# Substitutions in a minibinder against a MoaD/ThiS family protein

The target is a MoaD/ThiS family protein from Candidatus Poseidoniales.

Target sequence: MRTAECVDKLPLQSINMNDGEPHSIIVLTFGPLAEKLGWKRKEHLIRQNTSISDVVESIGLTLNQQKGLLFAVNGSQCKSDVKLQPGDELALLPPVSGG

Starting binder sequence: SNYLARLFMKKAKLLVKIIKRLKSKLSAKLPEDSAEVVTVPVVVDGKNYSLDFAFRRRNGKISATKIFILDLKTGDAGFLTAKQINAMRKKYQ

Co-folded model of the target and the binder:
């Protein structure tokens, strides 16, 4: 997924990687989190080796807002230490009920 | 697995209908490589839920990548992954 193969299939915009452009991801929020933040979708700039936890910190979520937060990258559930790549979709999911 | 995720996996026909309708609405609006979240209220078995459908456009194709589920009375939450959504689509395409 985050291999050279993925780069080979990117649209013409991937050529801009040679221009030293900042890398970005799309952050999605849901339910009560989106309501509290006032947004459901946001473009977020990242650097090499930026983790999910780094993005959560940059967004400025309170400790209570971070409690029980779940993460998905490109639709697949991930832990907060996962490194993000340009063009990734990061979903921040409010705490899930155990049943 | 999460109770709400199991409930809505059993409602795949409903979810696929909603996804098809939302894709149609997003067809002209969602830029390439962008994403969008659409909130849809639903009633299932007399209970009110709020569903957040996440969509992504890649290579011209709009796909649902996540569904967040909120029980509006209890505040209970769940979600469906892209894998679960794809399984539903294969059955009810």
């Amino acid at each position: 997924m985050r291999t050279a193969e993925c780069v080979d299939k990117l649209p013409l915009q991937s050529i801009n990687m040679n221009d030293g452009e900042p890398h970005s991801i799309i952050v999605l929020t849901f339910g009560p989190l989106a309501e509290k933040l006032g947004w459901k979708r946001k473009e977020h700039l990242i650097r090499q080796n930026t983790s999910i936890s780094d993005v959560v910190e940059s967004i400025g979520l309170t400790l209570n807002q971070q409690k029980g937060l779940l993460f998905a990258v490109n639709g697949s559930q991930c832990k907060s230490d996962v490194k993000l790549q340009p063009g990734d979709e990061l979903a921040l999911l409010p705490p899930v009920s155990g049943g | 697995s999460n109770y709400l995720a199991r409930l809505f996996m059993k409602k795949a026909k409903l979810l696929v209908k909603i996804i098809k309708r939302l894709k149609s609405k997003l067809s002209a609006k969602l830029p390439e490589d962008s994403a969008e979240v659409v909130t849809v209220p639903v009633v299932v078995d007399g209970k009110n839920y709020s569903l957040d459908f996440a969509f992504r456009r890649r290579n011209g194709k709009i796909s649902a990548t996540k569904i967040f589920i909120l029980d509006l009375k209890t505040g209970d939450a769940g979600f469906l992954t892209a894998k679960q959504i794809n399984a539903m689509r294969k059955k009810y395409q």

Every structure and binding outcome here comes from prediction, and none has been measured.

## Step 1. D33F/A35G

The D33F/A35G variant is predicted to bind far less tightly than the starting design. In the starting binder's first strand, D33 only grazes target I26, while A35 rests against target I26 and L28 and hydrogen-bonds through its backbone to target R41. The variant cannot be placed reliably on the target. Glycine may loosen the strand, or phenylalanine may fit poorly, but the effects cannot be separated. Both substitutions are dropped.

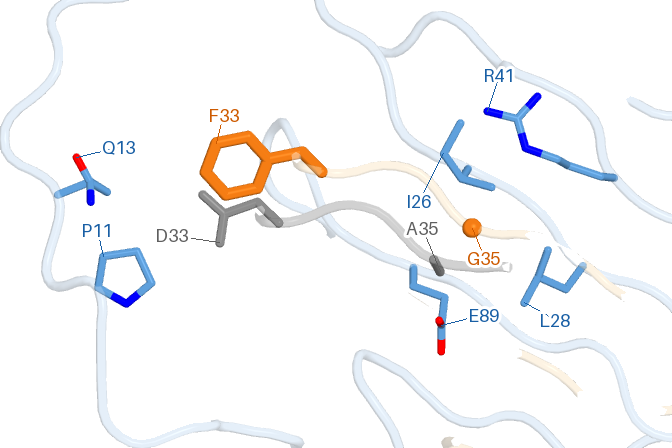
D33F/A35G near target I26, L28 and R41, with old side chains in gray, new ones in orange and target residues in blue. These views use one predicted model apiece and draw its polar contacts as dashes; only those that persist from model to model count as bonds in the text.

## Step 2. L7K

If the binder takes on L7K, its predicted engagement with the target is preserved. Position 7, in the first helix, makes no lasting contact as leucine or lysine, which probably explains why the added charge matters little. The starting design stays.

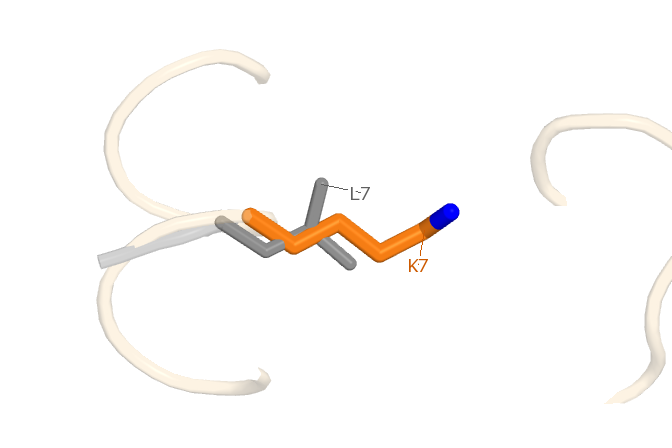
L7K, with no target residue close enough to be drawn.

## Step 3. K66Y

The modelled interface after K66Y is more stable. In the binder's third strand, lysine touches target L93. Tyrosine instead lies against target F30, A72, G75 and A91 and hydrogen-bonds to the G75 backbone. This largely nonpolar patch plausibly suits a ring better than a charged side chain. Although binder A35 loses touch with target L28, the variant becomes the best design so far.

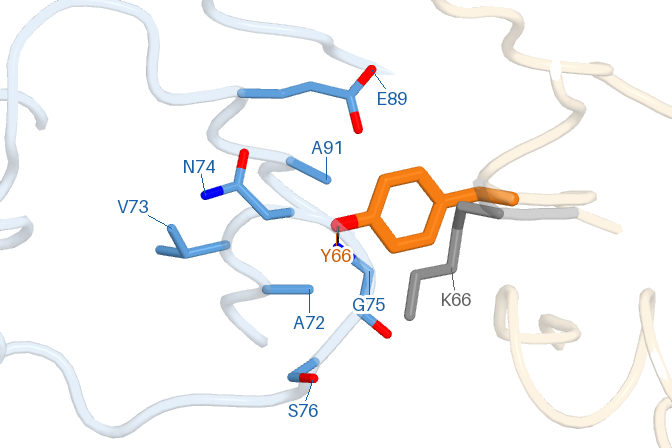
K66Y beside target A72, G75 and A91.

## Step 4. A54D/F68I

Set against the best design so far, the A54D/F68I variant shows far inferior predicted binding. Binder A54, in the second strand, sits against target F30, and binder F68, in the third, covers target F30, G31, P32 and P94. No dependable complex emerges for the variant. Burying a carboxylate beside F30 could be costly, as could losing the broad aromatic ring, but neither can be singled out. Neither is kept.

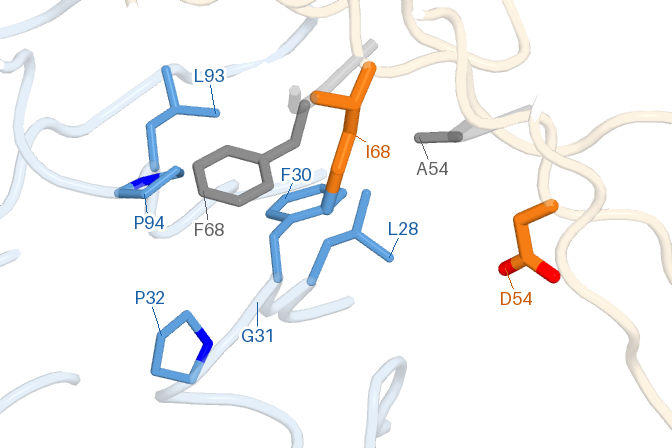
A54D/F68I near target F30, G31, P32 and P94.

## Step 5. S34D

Should the binder carry S34D, its affinity is expected to rise. This first-strand serine merely brushes target I26, whereas aspartate forms a salt bridge with target R41, the likely source of the gain. Next door, binder A35 recovers its contact with target L28 and gives up its backbone hydrogen bond to R41. S34D is carried forward with K66Y.

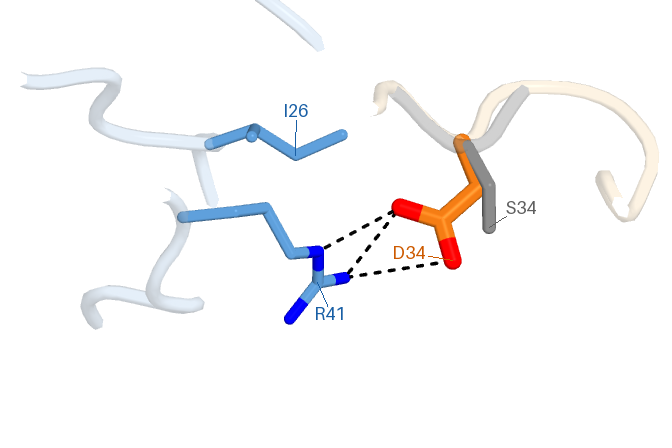
S34D beside target I26 and R41.

## Step 6. A54G

Taken alone, A54G is predicted to make the design bind less tightly than the best so far. Without the alanine methyl, position 54 scarcely reaches target F30. Binder Y66 gains a hydrogen bond to target E89, but binder A77 loses its backbone pairing with target S97. The cost may lie in these combined shifts rather than in the methyl alone. Alanine stays.

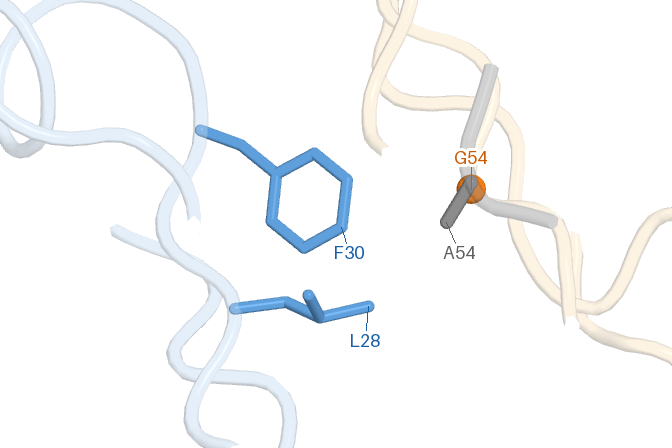
A54G beside target L28 and F30.

## Step 7. D52Q/R56Y

If the binder takes on D52Q/R56Y, its predicted engagement is greatly impaired. Both positions are in the second strand. Glutamine keeps the aspartate's contact with target F30 and hydrogen bond to the target G31 backbone. Tyrosine still touches target E89 but lacks the arginine's bond to the target G87 backbone.

Elsewhere, binder Y66 gains contact with E89, binder F68 leaves target P32, and binder A77 loses its backbone pairing with target S97. These changes do not clearly explain so large a drop or assign it to either substitution. The pair is rejected.

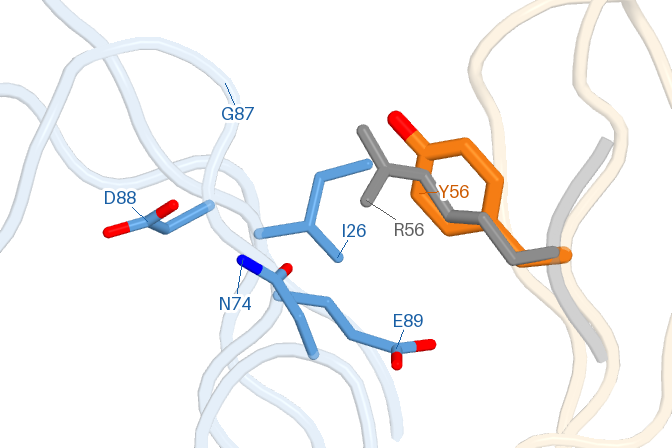
R56Y near target G87, D88 and E89.

## Step 8. A77I

The modelled interface after A77I is less stable. Binder A77, in the fourth strand, hydrogen-bonds through its backbone to target S97. Isoleucine trades those bonds for nonpolar contact with target P94 and V96. Binder T65 also loses its hold on target E89, and binder Y66 loses a hydrogen bond to the target A72 backbone. The branched side chain may push the target's tail out of position, so alanine is retained.

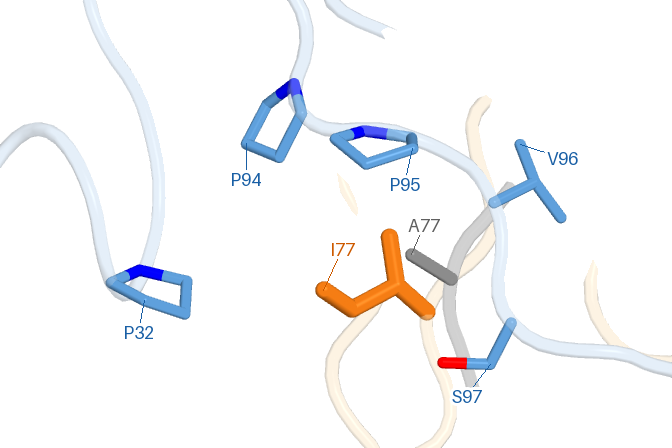
A77I beside target P94, V96 and S97.

## Step 9. L7K/Y66I

Set against the best design so far, the L7K/Y66I variant shows superior predicted binding. Position 7 still has no lasting contact. Isoleucine at 66 keeps target F30 and G75 but gives up the tyrosine's contacts with target A72 and A91 and its bonds to the target backbone. Meanwhile, binder L70 gains contact with target P32, and binder F79 with target Q77.

Because L7K alone was neutral in an earlier background, Y66I is the likelier cause, though it is not tested separately. A compact, strand-favoring side chain may let its neighbors settle closer. Both substitutions are carried forward.

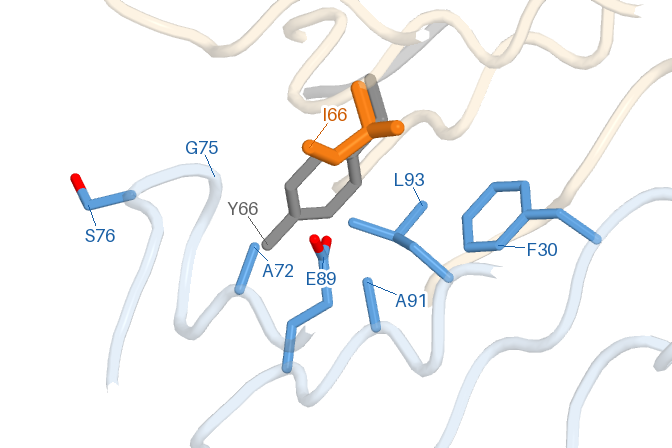
Y66I near target F30, A72, G75 and A91.

## Step 10. A35H

Should the binder carry A35H, its affinity is expected to hold steady. Histidine keeps target I26, loses target L28, and touches and hydrogen-bonds to target E89, while its backbone bonds to target R41. The polar gains may simply offset the lost nonpolar contact. A35H is not adopted.

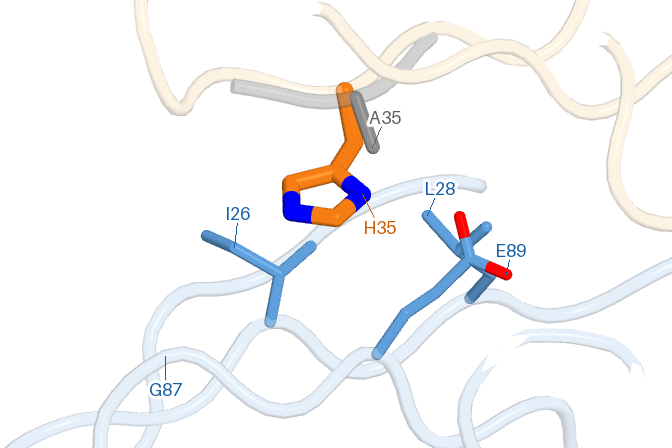
A35H beside target I26, L28 and E89.

## Step 11. F68W

The F68W variant is predicted to bind about as tightly as the best design so far. Tryptophan covers target F30, G31, P32 and P94 just as phenylalanine does, while binder L70 slips off P32. Either ring appears to suit this surface, with no benefit from extra size. Phenylalanine stays.

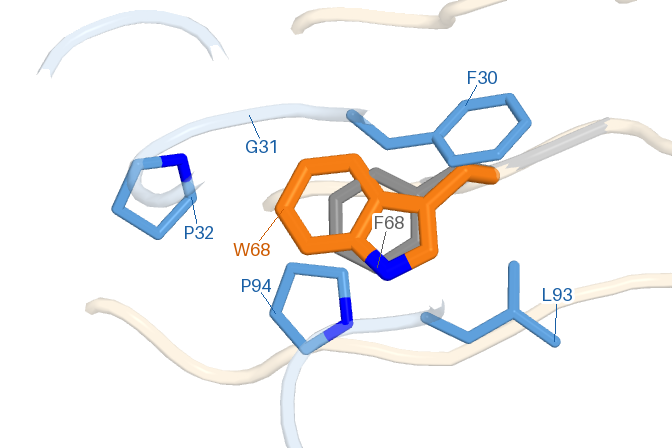
F68W near target F30, P32 and P94, with the old binder superimposed on the new pose.

## Step 12. D76E

If the binder takes on D76E, its predicted engagement is preserved. In the fourth strand, aspartate touches and hydrogen-bonds to target S97, whereas the longer glutamate only skims target V96, S97 and G98. Binder N2 and A77 also lose bonds to the S97 backbone, but binder T74 gains a backbone pairing with target G99. The tail seems able to find a comparable alternative hold. D76E is set aside.

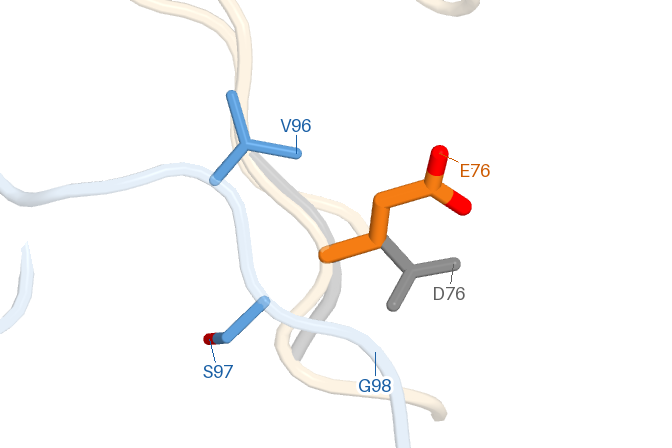
D76E beside target V96, S97 and G98.

## Step 13. T65S

The modelled interface after T65S is about as stable as before. Serine keeps this third-strand position's hydrogen bond to target E89 but loses the threonine's packing against it, suggesting that the methyl adds little. Threonine is retained.

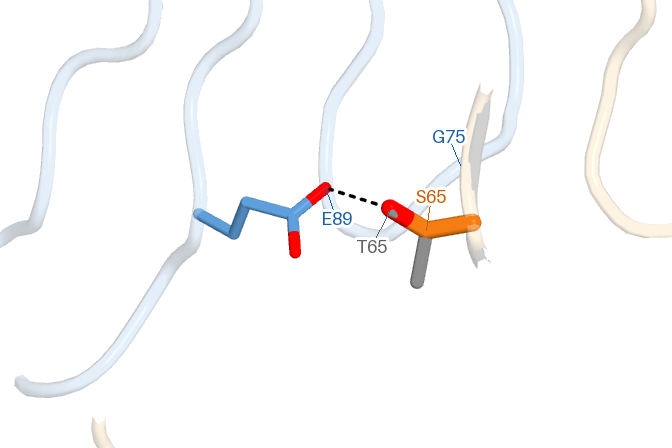
T65S beside target G75 and E89.

## Step 14. A54G

When A54G is set against the best design so far, which now carries K7 and I66, predicted binding is indistinguishable. Glycine makes only glancing contact with target L28 and F30. This time binder A77 keeps its pairing with target S97, and binder I66 gains contact with target L93. The contrast with step 6 suggests that the methyl's value depends on its surroundings. Alanine stays.

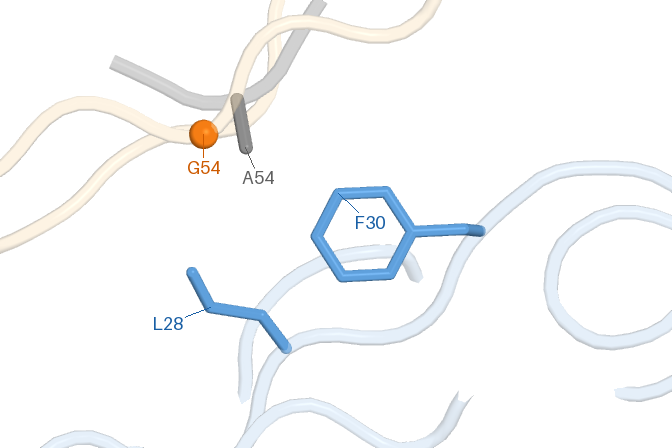
A54G next to target L28 and F30.

## Step 15. A35E

Should the binder carry A35E, its affinity is expected to stay level. Glutamate keeps target I26 and L28 and adds a backbone hydrogen bond to target R41, but brings its negative charge up against target E89. Binder R56 also loses its bond to the target G87 backbone. Gains and penalties plausibly cancel, and A35E is not kept.

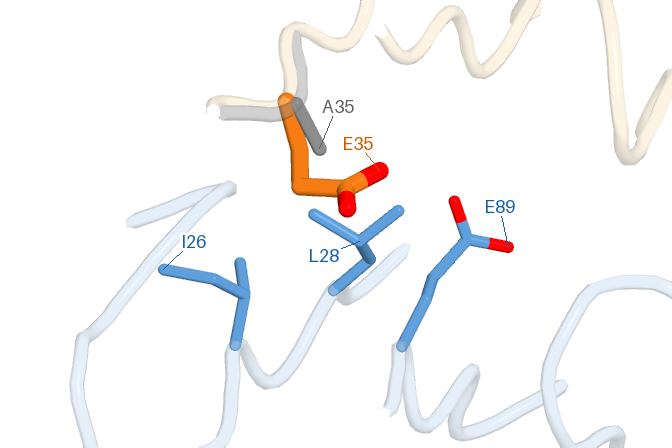
A35E beside target I26, L28 and E89.

## Step 16. A77Q

Taken alone, A77Q is predicted to leave binding about as tight as in the best design so far. Unlike isoleucine, glutamine preserves the backbone bonds to target S97, perhaps because it is unbranched near the main chain. It also touches target P32 and hydrogen-bonds to the target P95 backbone. Binder I66 gains target L93, but binder L70 loses P32 and binder D76 loses its bond to S97. Alanine remains.

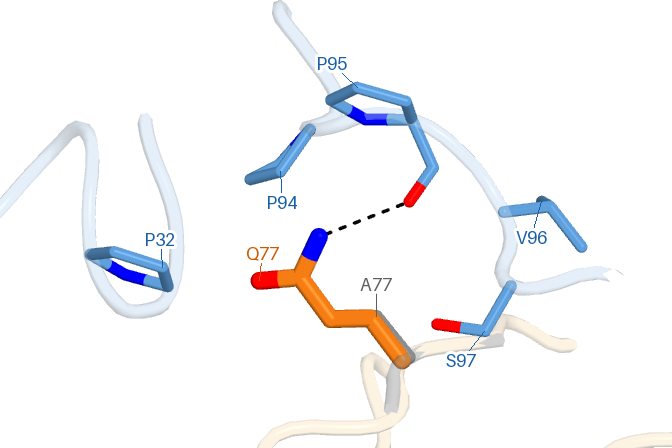
A77Q near target P32, P95 and S97.

## Step 17. R56H

If the binder takes on R56H, its predicted engagement is maintained. Histidine gives up the arginine's bond to the target G87 backbone and instead touches and hydrogen-bonds to target E89, while binder I66 gains target L93. One polar partner seems to serve as well as the other, so losing the G87 bond is unlikely to explain step 7 by itself. Arginine stays.

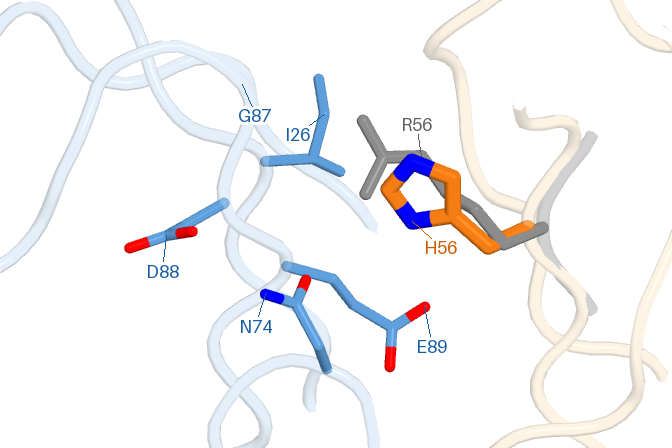
R56H near target G87, D88 and E89.

## Step 18. Y3W/R58Y

The modelled interface after Y3W/R58Y is about as stable as before. Either ring at position 3, in the first helix, only grazes target S97. At 58, in the second strand, tyrosine loses the arginine's bond to the target G87 backbone and finds no lasting partner. Binder A35 gains a backbone bond to target R41 and binder T65 reaches target N74, while binder L70 leaves target P32. Both sites seem peripheral, though their effects could offset each other. Neither substitution is kept.

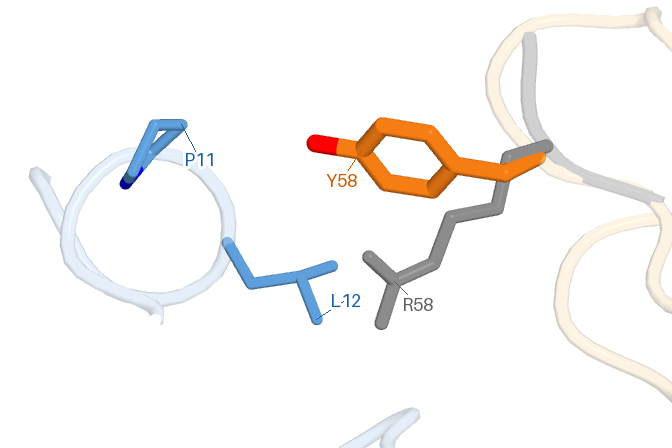
R58Y near target P11 and L12, with the old binder superimposed on the new pose.

## Step 19. V37I

Set against the best design so far, the V37I variant shows indistinguishable predicted binding. Both side chains at this first-strand position rest against target L28, F30 and K40. The extra carbon reaches no new partner, so valine appears sufficient and is retained.

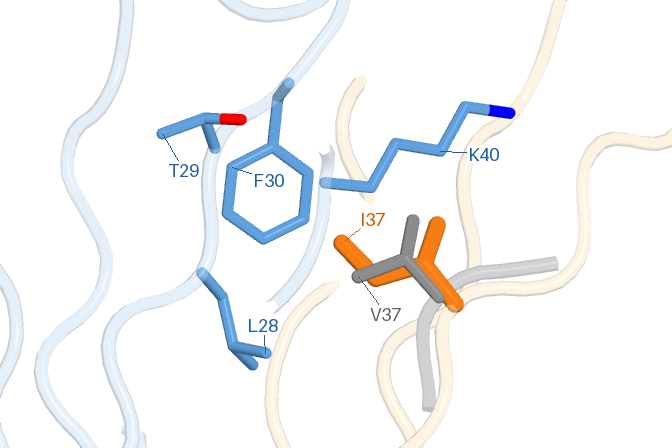
V37I beside target L28, F30 and K40.

## The final design

The best design overall comes from step 9. It carries L7K/S34D/K66I relative to the start and is predicted to bind far better, with a confidently modelled interface.

Final binder sequence: SNYLARKFMKKAKLLVKIIKRLKSKLSAKLPEDDAEVVTVPVVVDGKNYSLDFAFRRRNGKISATIIFILDLKTGDAGFLTAKQINAMRKKYQ

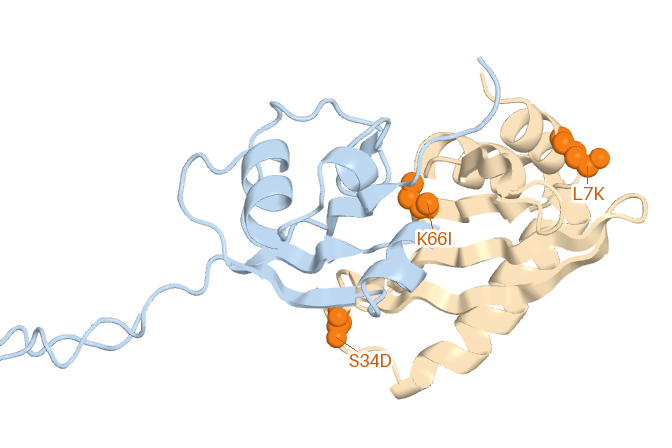
The final complex, with the target in pale blue, the binder in pale orange and side chains that differ from the start as orange spheres.

## What this target wants from a binder

The predictions favor nonpolar cover around target F30. On the binder, that means valine or isoleucine at 37, alanine at 54, and phenylalanine or tryptophan at 68, reaching to target P32 and P94. At 66, tyrosine is favored over lysine, and isoleucine, tested alongside L7K, appears better still. Binder F79 extends the cover over target L70, L93 and V96, although it was never varied.

Around this core, the predictions favor aspartate at binder 34 to pair with target R41, a hydroxyl at 65 facing target E89, and alanine or glutamine at 77, which keep the backbone bonded to target S97. Binder D52 touches F30 and bonds to the target G31 backbone, but its importance was not isolated. Position 35 accepts alanine, histidine or glutamate, 56 accepts arginine or histidine, and 76 accepts either acidic side chain.

The predictions argue against isoleucine at 77 and against the pairs D33F/A35G, A54D/F68I and D52Q/R56Y, without showing which member of each pair is responsible. Glycine at 54 is neutral at best. Extra contacts alone do not ensure better predicted binding, so each substitution is best judged together with what its neighbors gain or lose.